# Variants of a nanobody against the phosphatase SixA

The target was the bacterial phosphohistidine phosphatase SixA.

Target sequence: MDLILWRHAEAEPGDEGLPDIERALTPKGQKQAKRMGQWLDSQLPESCRILVSPAVRTVQTAEGLGRKYKTVPALAPGAEAAAILKAANWPASKETVVIVGHQPTLGQVAALLLAGEELDWEMKKAGAWWFVQREPEEPVTLKAVMSADLVVK

Starting nanobody sequence: EVQLVESGGGLVQAGGSLRLSCAASGFTSSIIFTDWYRQAPGKQRVVVASIFKSGSIFYSNSVKGRFTISRDNAKNTVYLQMNSLKPEDTAVYYCAAFAPSSRDGTMPYYWGQGTQVTVSS

Structure prediction before any mutation:
Amino acid sequence: MDLILWRHAEAEPGDEGLPDIERALTPKGQKQAKRMGQWLDSQLPESCRILVSPAVRTVQTAEGLGRKYKTVPALAPGAEAAAILKAANWPASKETVVIVGHQPTLGQVAALLLAGEELDWEMKKAGAWWFVQREPEEPVTLKAVMSADLVVK
Amino acid sequence: EVQLVESGGGLVQAGGSLRLSCAASGFTSSIIFTDWYRQAPGKQRVVVASIFKSGSIFYSNSVKGRFTISRDNAKNTVYLQMNSLKPEDTAVYYCAAFAPSSRDGTMPYYWGQGTQVTVSS
Repeated sequence: MDLILWRHAEAEPGDEGLPDIERALTPKGQKQAKRMGQWLDSQLPESCRILVSPAVRTVQTAEGLGRKYKTVPALAPGAEAAAILKAANWPASKETVVIVGHQPTLGQVAALLLAGEELDWEMKKAGAWWFVQREPEEPVTLKAVMSADLVVK
Repeated sequence: EVQLVESGGGLVQAGGSLRLSCAASGFTSSIIFTDWYRQAPGKQRVVVASIFKSGSIFYSNSVKGRFTISRDNAKNTVYLQMNSLKPEDTAVYYCAAFAPSSRDGTMPYYWGQGTQVTVSS
């Protein structure tokens, strides 16, 4: 199974009276999402599951991929690392799964998969971490880490 | 390494109950979480319940309120109590554990061989 953890792109700062879940991407964040989305689309198989936090910033990030996706309430800000893994059906999904979500949760999933502990590992905004487990009882491997500033054009 | 052996499967009437057991051996103190999966014929394996070392518990929507996952640390055993069974619960049930390998510190996922559960109408 392949699992991609994709952090939402740069979002507008909080505002008094604006619910956190409604914070939208900045113009820079929209460019980040488009750039990363084009790169991801070029690397992903045709058949994959795109699961997105219901927050505006994660939905807008996922729009940069240009594929069908589902919003999943269990992925909302403040989700536990367990919720991410179980929404993805890790490691048993036959399809590649892309999760569009938030820190610190995505960094905690990455640390859990590679180091066995829920640590607050840093992920860049719009960054993507690509995990692979091919066979039962084989180790989890990290196929790629990509950031918007590394994607050409 | 971790080894898992499932037991408790069988044939049961709709509305009945079964209790599955997953006995773990080897480096069981290193287990981070243990899952129950099921696989119906021609379908992929899907998680139905999970219990984390932290005590966090997950249930899929299809089994929530009917199934209960629990753990006995003294016996290194995780249980799945399945109540109010339905024909759609018919599947091979697998125990699985996520734990570091003692050989190289990588993070494999260990699977049992599965136990058949058949729910007749």

All structures and effects on binding were computed from predicted interfaces, and none was measured.

## Trial 1: Ser50→Thr/Tyr110→Phe

Ser50→Thr/Tyr110→Phe, in the binder's CDR2 and CDR3 loops (numbered sequentially along the chain), ranked lower than the starting design, which remained the incumbent, or best so far. One change added a methyl group and the other removed a hydroxyl, but neither design docked reliably enough for contacts to explain the result.

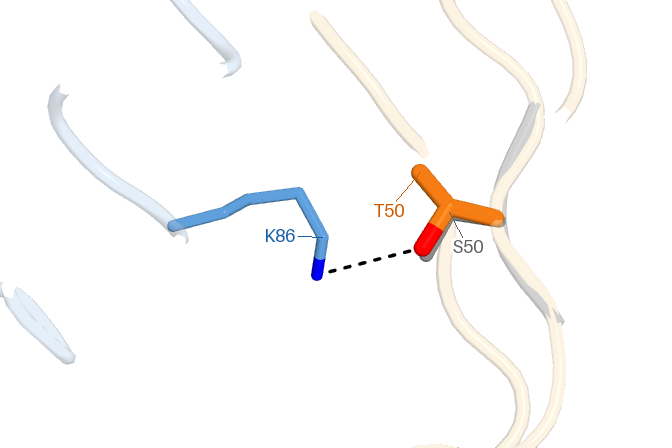
Ser50→Thr near target Lys86, with the old binder laid onto the new pose (old side chain gray, new one orange, target residues blue). Here and below, any dashes link polar atoms that lie close in one sampled model; the text follows the consensus of the predictions, so the two can differ.

## Trial 2: Phe33→Tyr/Phe98→Ile/Met107→Tyr

Predicted affinity was lower with Phe33→Tyr/Phe98→Ile/Met107→Tyr, which added a hydroxyl in CDR1 and redistributed aromatic bulk in CDR3. The binder's placement stayed uncertain, leaving no dependable contacts to interpret.

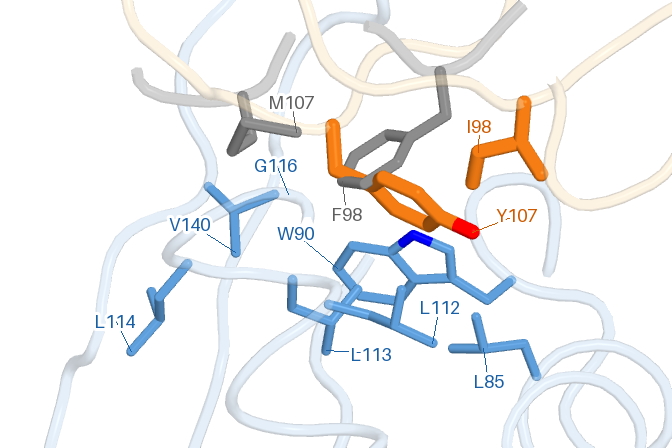
Met107→Tyr/Phe98→Ile with target Leu85, Trp90, Leu112, Leu113 and their neighbors.

## Trial 3: Ser50→Gln/Ser56→Met/Tyr109→Ser

Ser50→Gln/Ser56→Met/Tyr109→Ser scored below the incumbent. Lengthening two CDR2 side chains while removing a CDR3 ring left the pose unresolved.

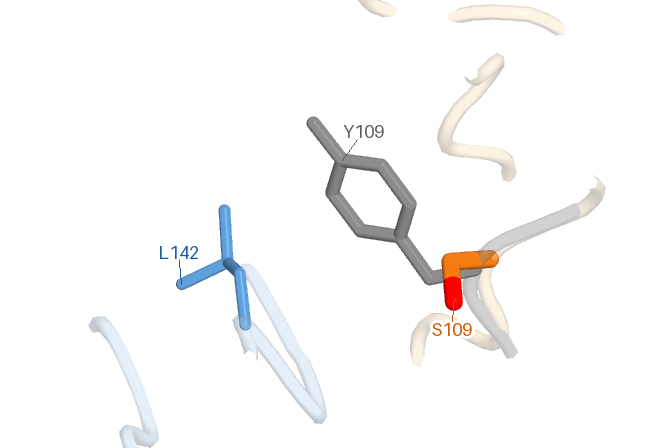
Tyr109→Ser near target Leu142, with the old binder laid onto the new pose.

## Trial 4: Ser56→Thr/Phe58→Arg

The CDR2 pair Ser56→Thr/Phe58→Arg ranked about level with the incumbent and was not kept. A branched side chain and a new positive charge brought no settled binding position.

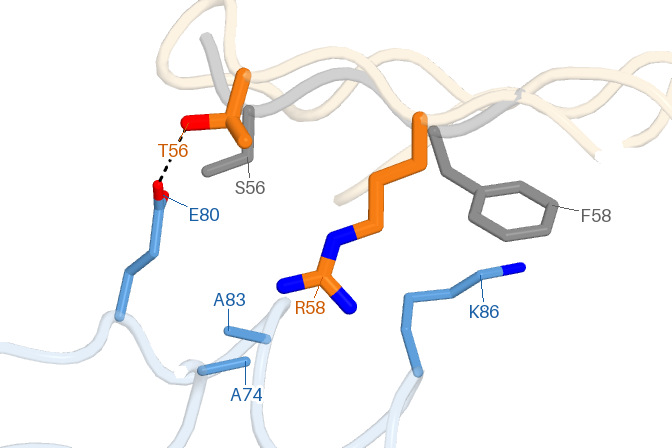
Ser56→Thr/Phe58→Arg with target Ala74, Glu80, Ala83 and Lys86, the old binder overlaid on the new pose.

## Trial 5: Ile32→Pro/Tyr109→Arg

Ile32→Pro/Tyr109→Arg was predicted to be harmful. Proline would constrain the CDR1 backbone, and arginine replaced a CDR3 ring with a charge, but without a credible pose the cause remained unknown.

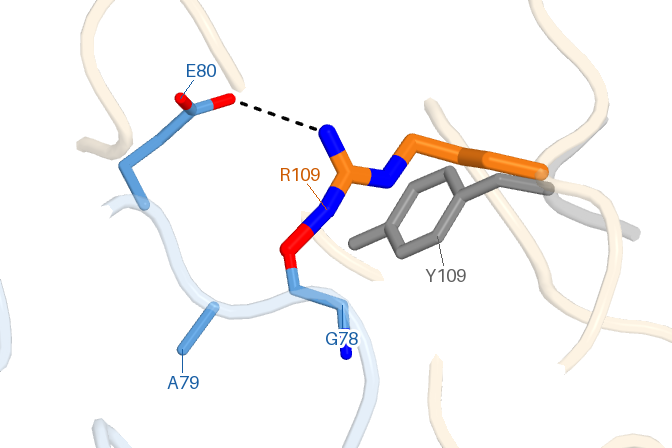
Tyr109→Arg with target Gly78, Ala79 and Glu80, the old binder overlaid on the new pose.

## Trial 6: Asp35→Trp/Tyr110→Lys

Asp35→Trp/Tyr110→Lys gave a predicted loss, so the starting design stayed. CDR1 had traded a small acid for a bulky ring and CDR3 had gained a positive charge, again with no trustworthy contacts to compare.

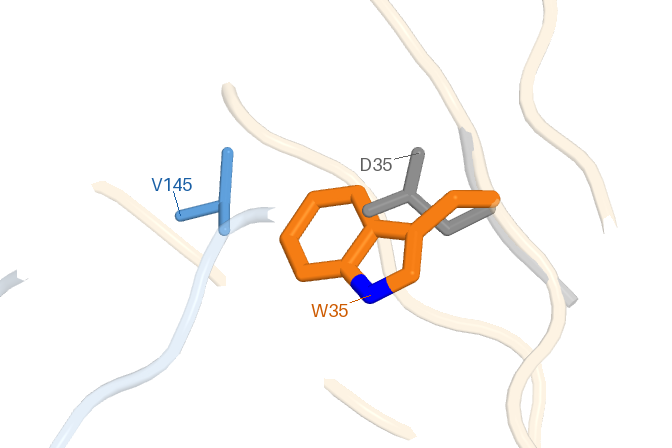
Asp35→Trp near target Val145, with the old binder laid onto the new pose.

## Trial 7: Phe58→Tyr/Thr106→Asn/Tyr109→Phe

With Phe58→Tyr/Thr106→Asn/Tyr109→Phe, predicted affinity was far higher, and the variant became the incumbent. A well-defined pose replaced the uncertain one. Tyr58 in CDR2 lay against target Lys86, while in CDR3 Asn106 met target Pro139 and Phe109 rested on target Pro91.

Aromatic rings pack well against proline, and dropping tyrosine's hydroxyl may have made ring 109 easier to bury. The three changes arrived together, however, so none could be credited alone.

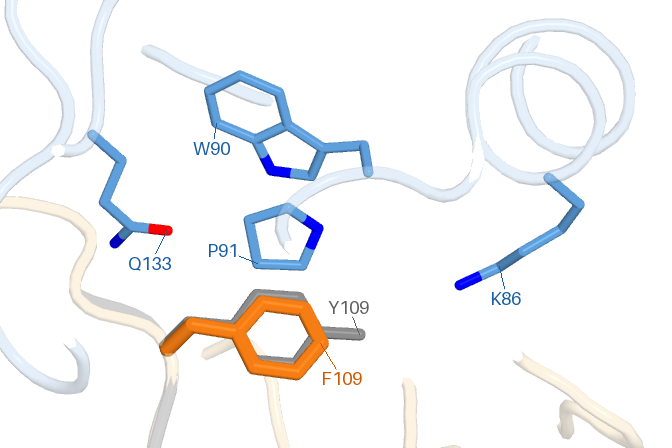
Tyr109→Phe with target Lys86, Trp90, Pro91 and Gln133.

## Trial 8: Asn106→Ile/Phe109→Ile/Tyr110→His

The CDR3 changes Asn106→Ile/Phe109→Ile/Tyr110→His ranked far lower. In the incumbent, Asn106 and Phe109 had touched target Pro139 and Pro91, whereas Tyr110 had no consistent partner. The variant no longer docked reliably. Branched isoleucine may have been a poor substitute for a flat ring against target Pro91, though the other changes could also have contributed.

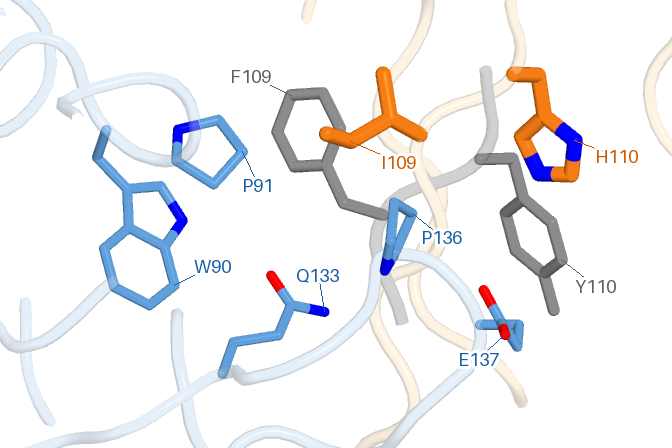
Phe109→Ile/Tyr110→His with target Trp90, Pro91, Gln133, Pro136 and Glu137.

## Trial 9: Ile32→Ser/Phe33→Leu/Tyr58→Phe

Ile32→Ser/Phe33→Leu/Tyr58→Phe produced a large predicted loss, and the pose became uncertain. In the incumbent's CDR1, Ile32 had contacted target Leu112 and Gly116, and Phe33 had covered target Leu85. Shrinking both plausibly removed useful nonpolar packing. The effect of deleting the hydroxyl of Tyr58, beside target Lys86, could not be separated here.

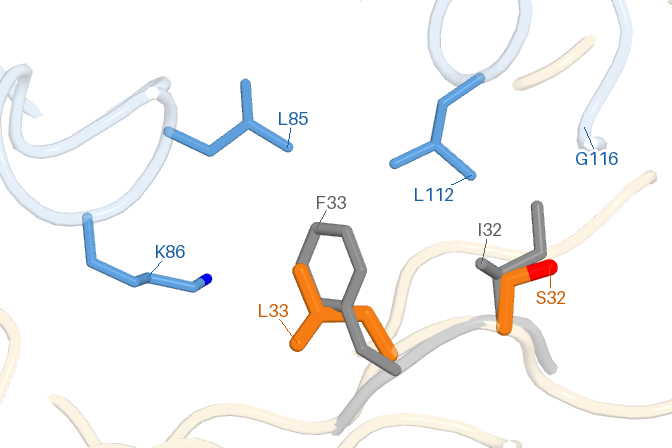
Ile32→Ser/Phe33→Leu with target Leu85, Lys86, Leu112 and Gly116, the variant laid onto the earlier pose.

## Trial 10: Tyr58→Phe/Pro100→Arg

Tyr58→Phe/Pro100→Arg scored above the incumbent and replaced it. Phe58 lay against target Lys86 as tyrosine had. In CDR3, where Pro100 had lacked a steady partner, Arg100 hydrogen-bonded to the backbone of target Ala115, although binder Ile32 lost its contact with target Leu112.

Arginine's long, hydrogen-donating side chain suits an exposed backbone carbonyl, which may explain the gain. The hydroxyl at 58 appeared dispensable, pointing to the CDR1 changes as the likelier problem in trial 9.

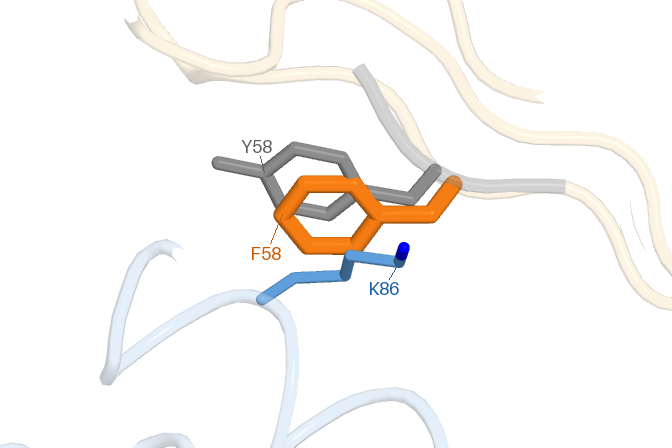
Tyr58→Phe beside target Lys86.

## Trial 11: Phe58→Met/Asn106→His/Phe109→Ile

Predicted affinity was far lower for Phe58→Met/Asn106→His/Phe109→Ile. The old side chains had touched target Lys86, Pro139 and Pro91, respectively, and the variant had no dependable placement. Both variants containing Phe109→Ile had now lost the pose, suggesting that this ring mattered, although neither isolated it and this one also removed the ring at 58.

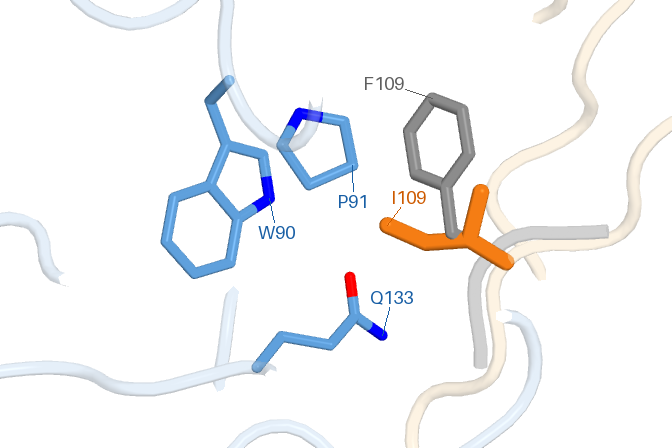
Phe109→Ile with target Trp90, Pro91 and Gln133, the variant laid onto the earlier pose.

## Trial 12: Ser29→Gly/Asn106→Arg

Ser29→Gly/Asn106→Arg was predicted to be harmless but offered no clear gain, so it was not carried forward. CDR1 position 29 had no regular partner in either form, and Arg106 leaned on target Pro139 as asparagine had, suggesting a tolerant site. Elsewhere, binder Ile32 and Met107 picked up contacts with target Leu112 and Ala115, while binder Phe33 lost target Leu85.

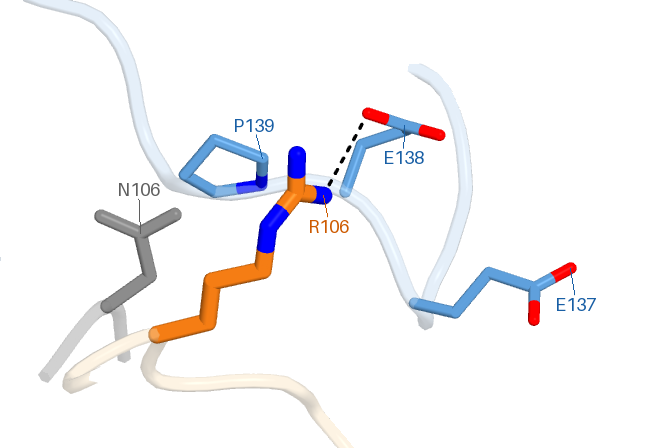
Asn106→Arg with target Glu137, Glu138 and Pro139.

## Trial 13: Asp35→Gly/Phe98→Arg

Asp35→Gly/Phe98→Arg scored far below the incumbent and left the binder without a clear pose. Asp35 in CDR1 had formed a salt bridge with target Lys86, and Phe98 in CDR3 had sat against target Leu113. Glycine removed the lysine's charge partner, while arginine brought a charge to a nonpolar contact. Either could account for the loss.

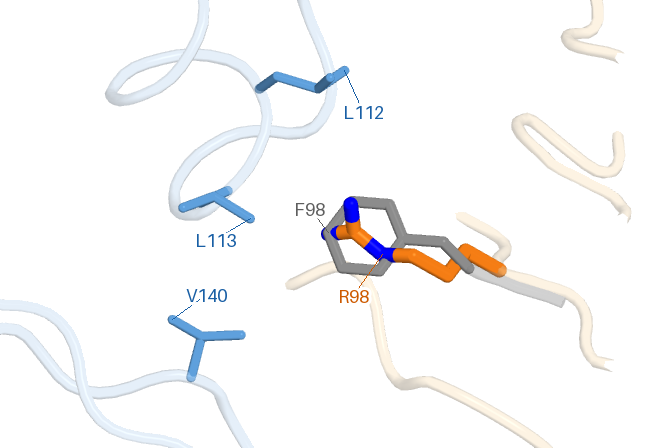
Phe98→Arg with target Leu112, Leu113 and Val140, the variant laid onto the earlier pose.

## Trial 14: Ser56→Tyr/Asn106→Thr

Ser56→Tyr/Asn106→Thr was predicted to be helpful, and both changes were kept. In CDR2, Ser56 had only grazed target Glu80, whereas Tyr56 packed against both Glu80 and Ala82. Thr106 maintained the contact with target Pro139, and binder Met107 gained one with target Ala115. The broad ring probably covered surface that serine could not reach, though a contribution from threonine remained possible.

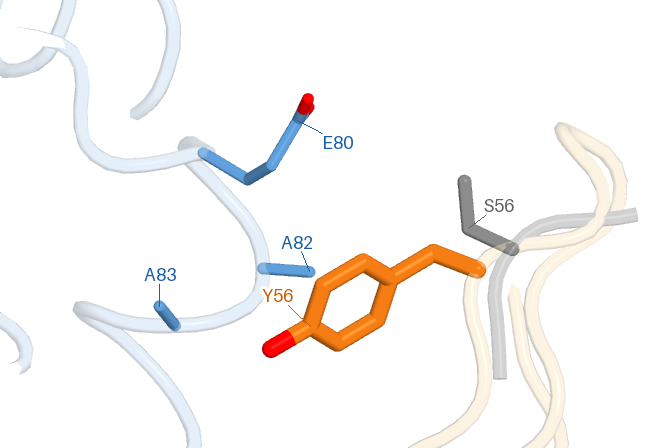
Ser56→Tyr with target Glu80, Ala82 and Ala83.

## Trial 15: Phe52→Asp/Tyr56→Lys

The CDR2 pair Phe52→Asp/Tyr56→Lys left predicted affinity about unchanged, and the incumbent stayed. Phe52 had lain across target Ala82 and Lys86, but Asp52 found no lasting partner, and binder Ser50 lost its hydrogen bond to that lysine. Lys56 gave up target Ala82 while still touching Glu80, now through a salt bridge as well. The new charge pair may have offset the lost contacts.

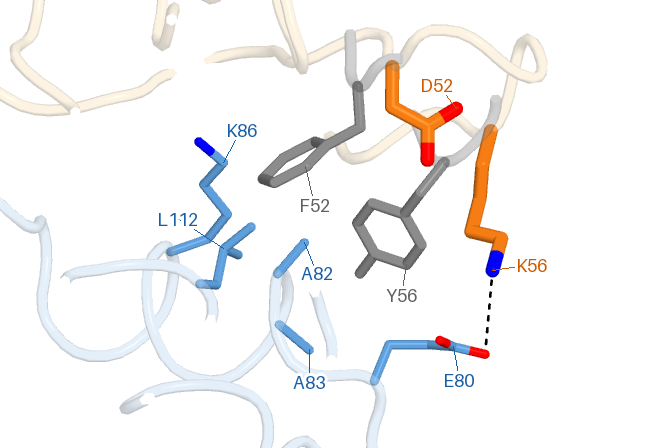
Phe52→Asp/Tyr56→Lys with target Glu80, Ala82, Ala83, Lys86 and Leu112.

## The resulting design

The trial 14 variant ranked highest overall, far above the start, and had a confidently predicted interface. Its net changes were Ser56→Tyr/Pro100→Arg/Tyr109→Phe, since positions 58 and 106 had returned to their starting residues.

Final sequence: EVQLVESGGGLVQAGGSLRLSCAASGFTSSIIFTDWYRQAPGKQRVVVASIFKSGYIFYSNSVKGRFTISRDNAKNTVYLQMNSLKPEDTAVYYCAAFARSSRDGTMPFYWGQGTQVTVSS

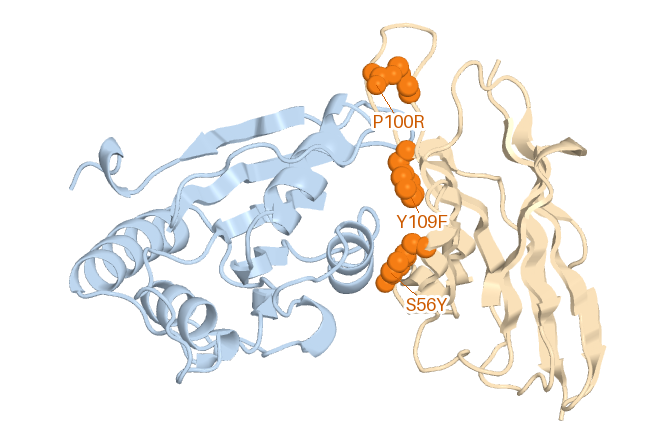
The whole final complex, with the target pale blue, the binder pale orange and side chains that differ from the start as orange spheres.

## What SixA wants from a binder

Around the target's helical Lys86, the predictions favored both charge pairing and packing. Binder Asp35 supplied a salt bridge and Ser50 a hydrogen bond, while Val47, Phe52 and Phe58 packed against the lysine. Position 58 accepted phenylalanine or tyrosine. Position 56 did best with a side chain reaching target Glu80: tyrosine, or lysine when paired with Asp52.

On the nonpolar surfaces, the preferred designs carried phenylalanines: binder Phe33 at target Leu85, Phe98 at target Leu112 and Leu113, and Phe109 at the target's loop residue Pro91. The predictions also favored arginine at binder position 100, within reach of the target's Ala115 backbone, whereas position 106 tolerated threonine, asparagine or arginine.

The binder's framework residues Tyr37, Gln44, Arg45, Val47 and Trp111 engaged the target loop from Asn89 to Lys94, but were never varied.

The changes to avoid, by these predictions, were replacing the ring at binder position 109 with isoleucine, shrinking Ile32 and Phe33 together, and removing the acid at 35 while putting a charge at 98. Every trial combined changes, so each preference at a single position remains an inference.